The target was a bacterial Dam-replacing domain protein.

Target sequence: MEVEKRGWTLDVLQVVQSLGKMEFTLADVYAHAGSLAKLHPHNRHVRDKIRQQLQVLRDMGLLEFLGGGSYRLP

Starting nanobody, numbered sequentially along the chain: QVQLVESGGGLVQAGGSLRLSCAASGRIGIILSMGWFRQAPGKEREFVAVVRWSGGSTDYAHSVKGRFTISRDNAKNTVYLQMNSLKPEDTAVYYCAVLVRRPGGRLELYWGQGTQVTVSS

In silico complex, binder last:
């Protein structure tokens, strides 16, 4: 868990909160992949990173995976 | 800013036990949950355990159920991981994480720097 990964989780969390939705899709977050890539210019696997951070947020109890690329905030 | 300080890592023989601690400090806000993740050399970080601050409910990775116990001390903003029956496959850097709600409702997640756990066969 390096410094870049810590920034990744927070940045993905901020994107999720910016959506203003109780339920959202992976596509909703992918629409912000360009912004995330600018914040993390050394990462060439932005979509994989997004999925990894959504998993962390689920593991910490913030969000629920609904299946099929759909998520819910409490 | 929230700072997380892990402690309790070290070298232990297989079958042994260790207890990890992680204390949150700084401008914490409201803690929603604290948990543990780990990363072995050459592997992706994986979830280990989480405790929700309200109500104290817990969840564990399947690989550690029955061997590891997460617990908390709300007054000290501290989470613990009791690791029993340790196996060489538990060797990893263990990272603490905290999910907090800030004034104004914003959610933030902070990571510790990690503590090494090495289990020798």

All structures and binding effects described here were predicted by computation, and none was measured in a laboratory.

The first candidate changed S to G at position 33, in the binder's CDR1, and predicted affinity decreased sharply. S33 had formed a hydrogen bond to the backbone of target M60, whereas the glycine variant could not be placed reliably on the target. Glycine has no hydroxyl and makes the backbone more flexible, and either difference may have mattered.

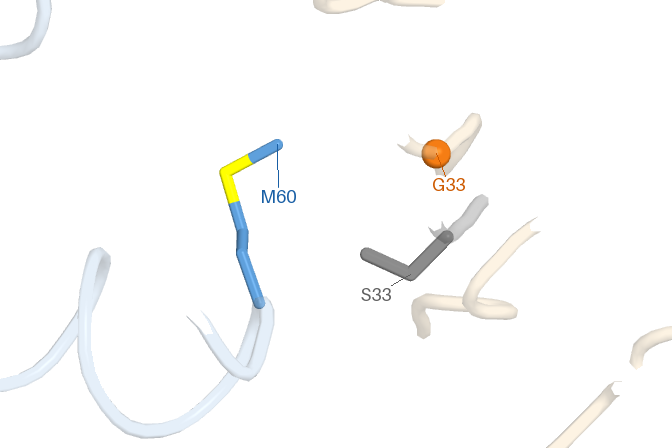
S to G at position 33 beside target M60, with the old side chain in gray, the new residue in orange and the target in blue. Here and below, any dashes link polar atoms that lie close in one sampled model; the description keeps to bonds found in a majority of the models.

The next candidate combined S to Y at position 33, V to P at position 50 in CDR2, and L to I at positions 99 and 107 in CDR3. By the model, it was far less likely to bind than the starting design. The original residues had contacted target L13, Q17, M60 and L62, and no dependable complex emerged without them. Proline may have distorted its strand, but no single substitution could be blamed.

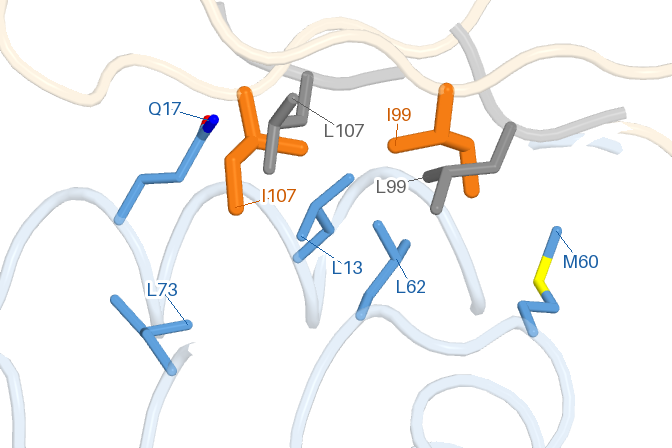
L to I at positions 99 and 107, with target L13, Q17, M60, L62 and L73.

Changing R to K at position 52, in CDR2, increased predicted affinity and gave a new best design so far. Both residues are positively charged, and both only grazed target G61, so the contacts did not explain the gain. K52 was carried forward.

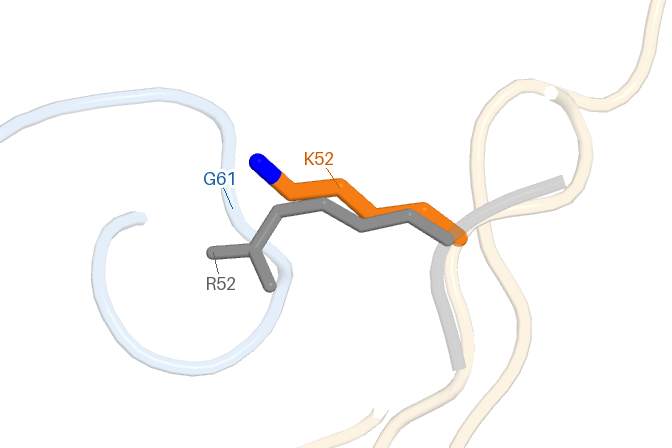
R to K at position 52, near target G61.

Another candidate joined S to V at position 33 with three CDR3 substitutions: G to T at position 105, L to F at position 107 and E to D at position 108. Predicted affinity fell steeply. Binder G105 had brushed target Q17, L107 had lain against target L13, Q17 and L62, and E108 had rested on target L10. The new contacts were too uncertain to read, although losing the S33 hydroxyl was again a possible cause.

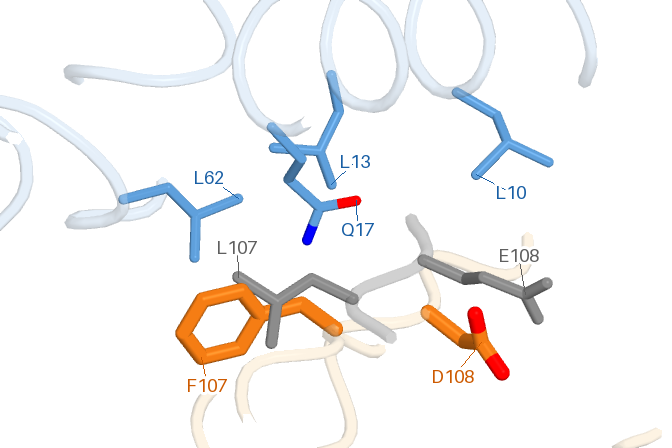
L to F at position 107 and E to D at position 108, with target L10, L13, Q17 and L62.

On its own, E to L at position 108 decreased predicted affinity. The glutamate had packed against target L10, while leucine only skimmed L10 and L13. A more hydrophobic side chain apparently did not fit these helical leucines more closely.

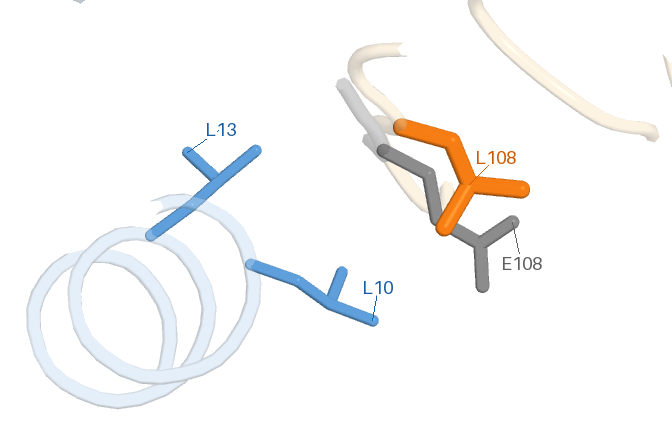
E to L at position 108, beside target L10 and L13.

With L to M at position 99, the model rated the nanobody much less likely to bind. Leucine had sat against target L62, and methionine reached both M60 and L62, but binder E108 lost its contact with target L10. The longer, more flexible side chain may have shifted CDR3, costing more than the added contact returned.

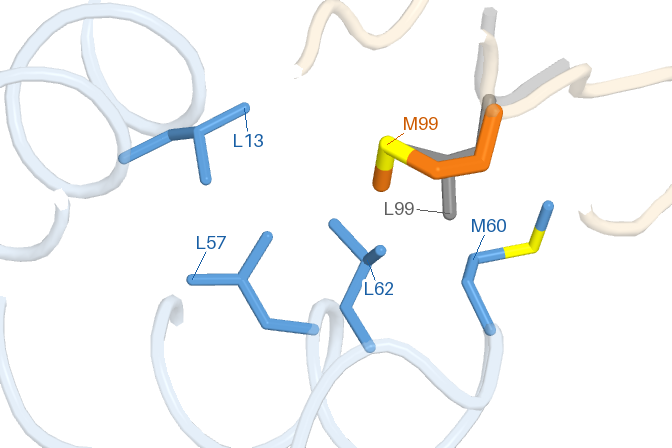
L to M at position 99, among target L13, L57, M60 and L62.

A candidate carrying G to A at position 35 in CDR1, A to N at position 97, L to I at position 107 and L to V at position 109, the latter three in CDR3, showed a large decrease in predicted affinity. Binder A97 and L109 had both pressed on target M60, with G35 just within reach, while L107 had covered the patch around target L13. The variant had no reliable docking arrangement. Crowding M60 or putting a polar amide beside it could have contributed, but the effects were not separated.

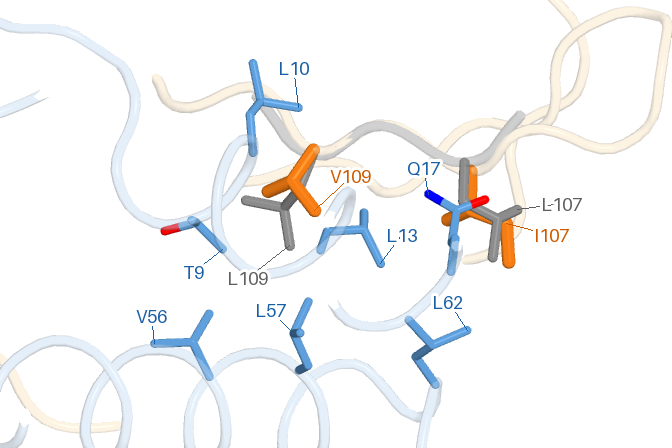
L to I at position 107 and L to V at position 109, overlaid on the earlier design's pose with target T9, L10, L13, Q17, V56, L57 and L62.

Predicted affinity also dropped sharply after the single substitution of L to Q at position 109. Leucine had nestled against target T9 and M60, and with glutamine the model found no convincing complex. Because the two side chains are similar in size, the likely problem was a polar amide in a largely nonpolar site.

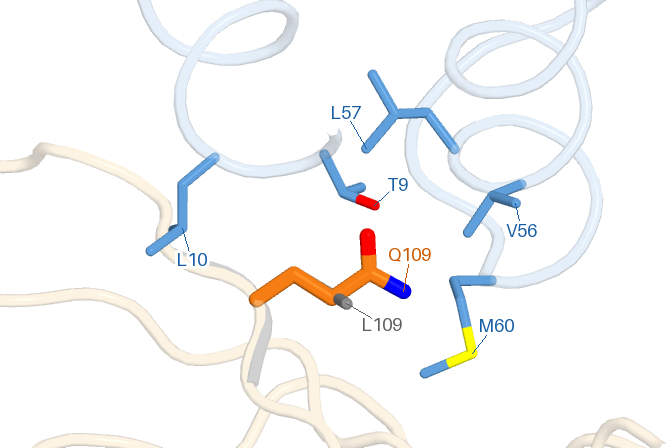
L to Q at position 109, overlaid on the earlier design's pose with target T9, L10, V56, L57 and M60.

Together, S to M at position 33, V to H at position 50, E to Y at position 108 and L to F at position 109 made binding far less likely, by the model. Binder S33, V50 and L109 had all met target M60, and E108 had met target L10. Every replacement was larger, but the variant's placement was uncertain, so the result said little about any one of them.

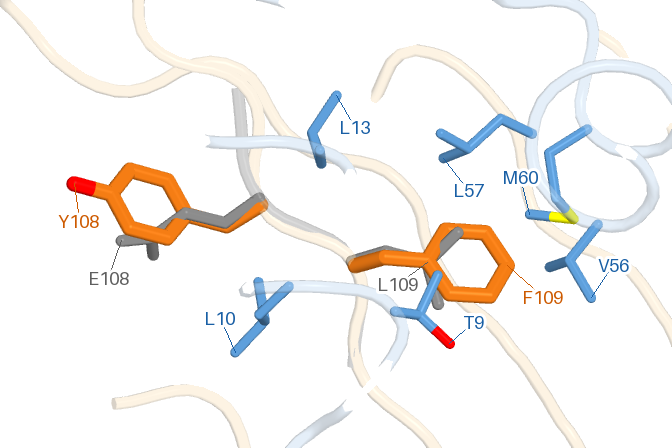
L to F at position 109 and E to Y at position 108, overlaid on the earlier design's pose with target T9, L10, L13, V56, L57 and M60.

The following candidate changed S to A at position 33, L to F at position 99, R to K at position 106 in CDR3 and L to Y at position 107. Its predicted affinity was much lower. The two leucines had shared target L62, and R106 had lightly touched target Q17, but the replacements could not be located with confidence. Like every earlier candidate that altered position 33, it lacked the serine that bonded to the target's M60 backbone.

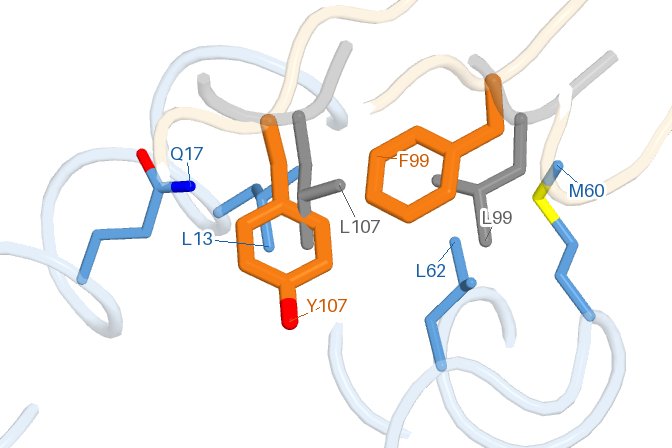
L to Y at position 107 and L to F at position 99, with target L13, Q17, M60 and L62.

Tried alone, L to F at position 109 increased predicted affinity. Phenylalanine kept the contacts with target T9 and M60 and added V56 and L57, suggesting that the ring filled the hydrophobic space between these helical residues more completely. Its earlier appearance in a poor combination had therefore been a misleading guide. This candidate, with K52 and F109, became the best design so far.

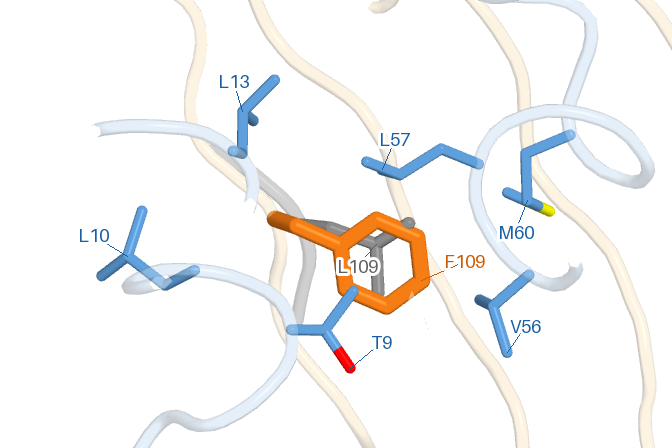
L to F at position 109, among target T9, L10, L13, V56, L57 and M60.

The same substitution nearby, L to F at position 107, left predicted affinity essentially unchanged. Either residue lay against target L13, Q17 and L62 and made a backbone hydrogen bond to Q17. The ring seemed to be tolerated without finding a new partner, and the candidate was not adopted.

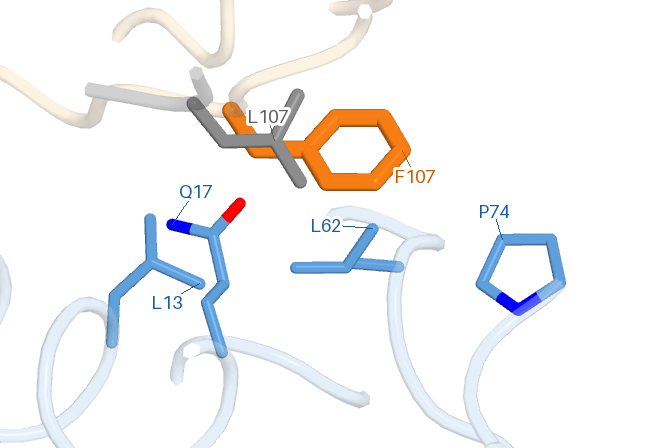
L to F at position 107, with target L13, Q17, L62 and P74.

A further candidate brought together L to Y at position 32 in CDR1, R to G at position 102 in CDR3, L to F at position 107 and E to L at position 108. Predicted affinity increased, and all four were carried forward in the new best design so far. Binder L32 had made no consistent contact, whereas Y32 formed a hydrogen bond to the backbone of target G61. Around it, binder S33 and L99 gained packing against target M60, as did K52 against G61.

Position 102 had no stable target contact before or after. F107 kept its backbone bond to target Q17 but packed only against L13 and L62, and L108 exchanged glutamate's packing on target L10 for glancing contacts with L10 and L13. Since F107 alone had been neutral and L108 unfavorable in an earlier background, Y32 was a plausible source of the gain, though no candidate isolated it.

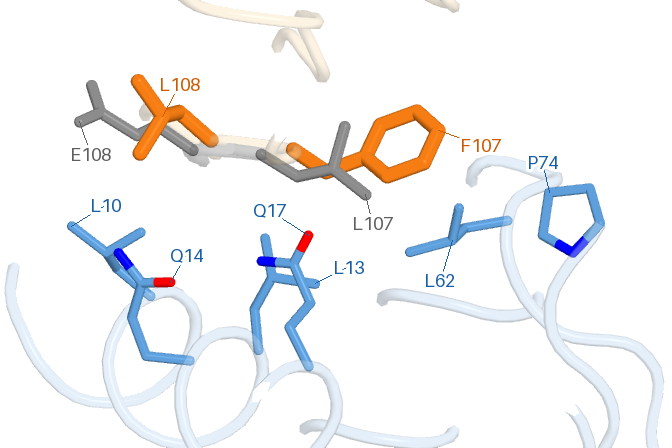
L to F at position 107 and E to L at position 108, with target L10, L13, Q14, Q17, L62 and P74.

After V to A at position 50, the nanobody was about as likely to bind as before, by the model. Alanine still reached target M60, as valine had, so a smaller nonpolar side chain appeared sufficient. V50 was retained.

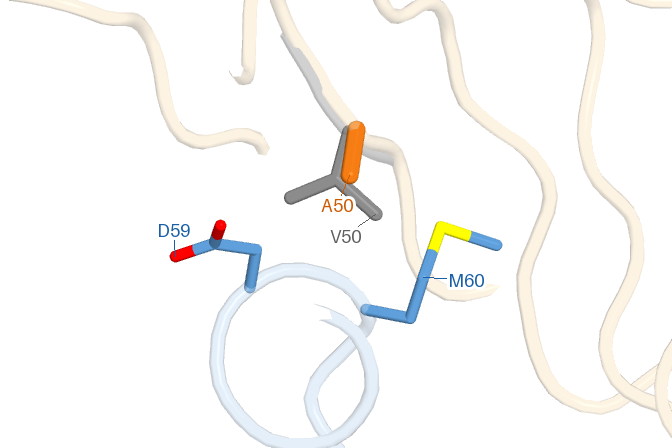
V to A at position 50, beside target D59 and M60.

Substituting R to L at position 106 made no appreciable difference to predicted affinity. Arginine's hydrogen bond to target Q14 gave way to leucine packing against target Q17, which may have been a roughly even trade. The best design so far kept R106.

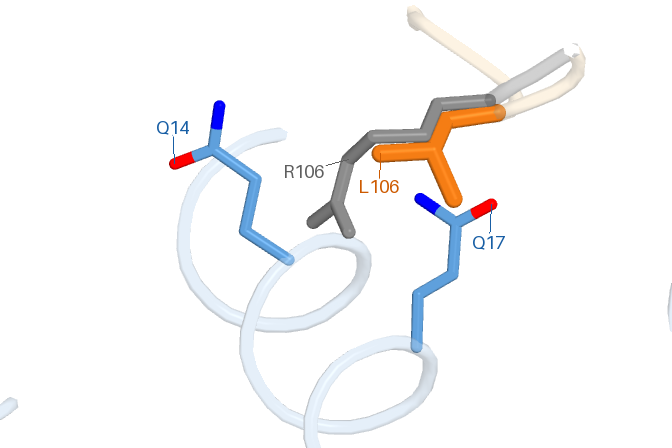
R to L at position 106, with target Q14 and Q17.

Changing F to V at position 109 decreased predicted affinity, and F109 stayed. The ring had contacted target T9, V56 and M60, while valine met T9, L10 and L13. The short, branched side chain apparently stayed on one side of the site and could no longer bridge to V56 and M60.

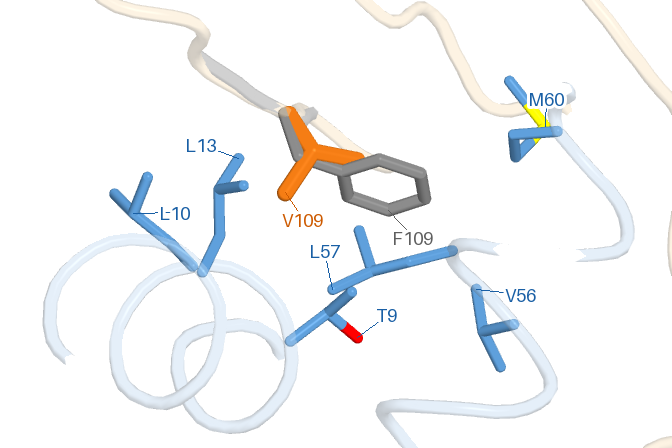
F to V at position 109, among target T9, L10, L13, V56, L57 and M60.

The best design overall differed from the start by Y32, K52, G102, F107, L108 and F109. Its predicted affinity was far higher, and its interface was modelled with confidence.

Final sequence: QVQLVESGGGLVQAGGSLRLSCAASGRIGIIYSMGWFRQAPGKEREFVAVVKWSGGSTDYAHSVKGRFTISRDNAKNTVYLQMNSLKPEDTAVYYCAVLVRGPGGRFLFYWGQGTQVTVSS

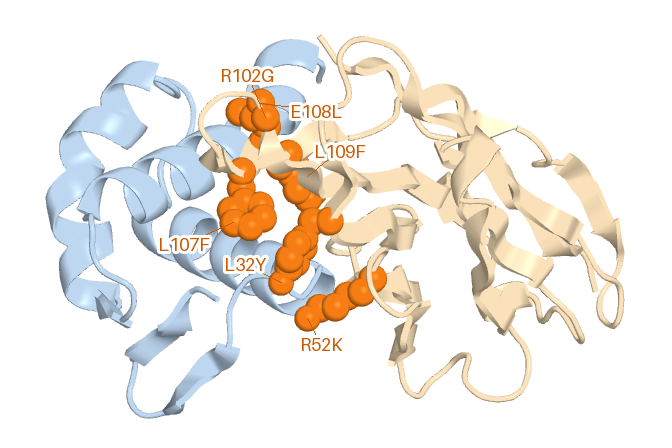
The whole final complex, with the target in pale blue, the binder in pale orange and the side chains that differ from the start as orange spheres.

The predictions favored a binder that enclosed target M60 in mostly nonpolar side chains and hydrogen bonded to the backbone there. Binder F37, V50, A97, L99 and F109 surrounded the methionine, while S33 and Y32 bonded to the backbones of target M60 and G61. The framework took part as well, with F37 on target V56 and D59, F47 on D59, and W111 against V56 and bonded to T9. The clearest preference was for a large hydrophobic residue at position 109, where phenylalanine outperformed leucine and valine. Serine was favored at 33, leucine at 99 and lysine at 52, and tyrosine at 32 was promising but untested alone. There was more latitude at position 50 (valine or alanine), 106 (arginine or leucine) and 107 (leucine or phenylalanine, covering target L13 and L62 with a backbone bond to Q17).

The model disfavored glutamine or valine at 109, methionine at 99 and leucine at 108 as a lone substitution. It also strongly disfavored every candidate that replaced S33 or changed several of the residues around target M60 at once.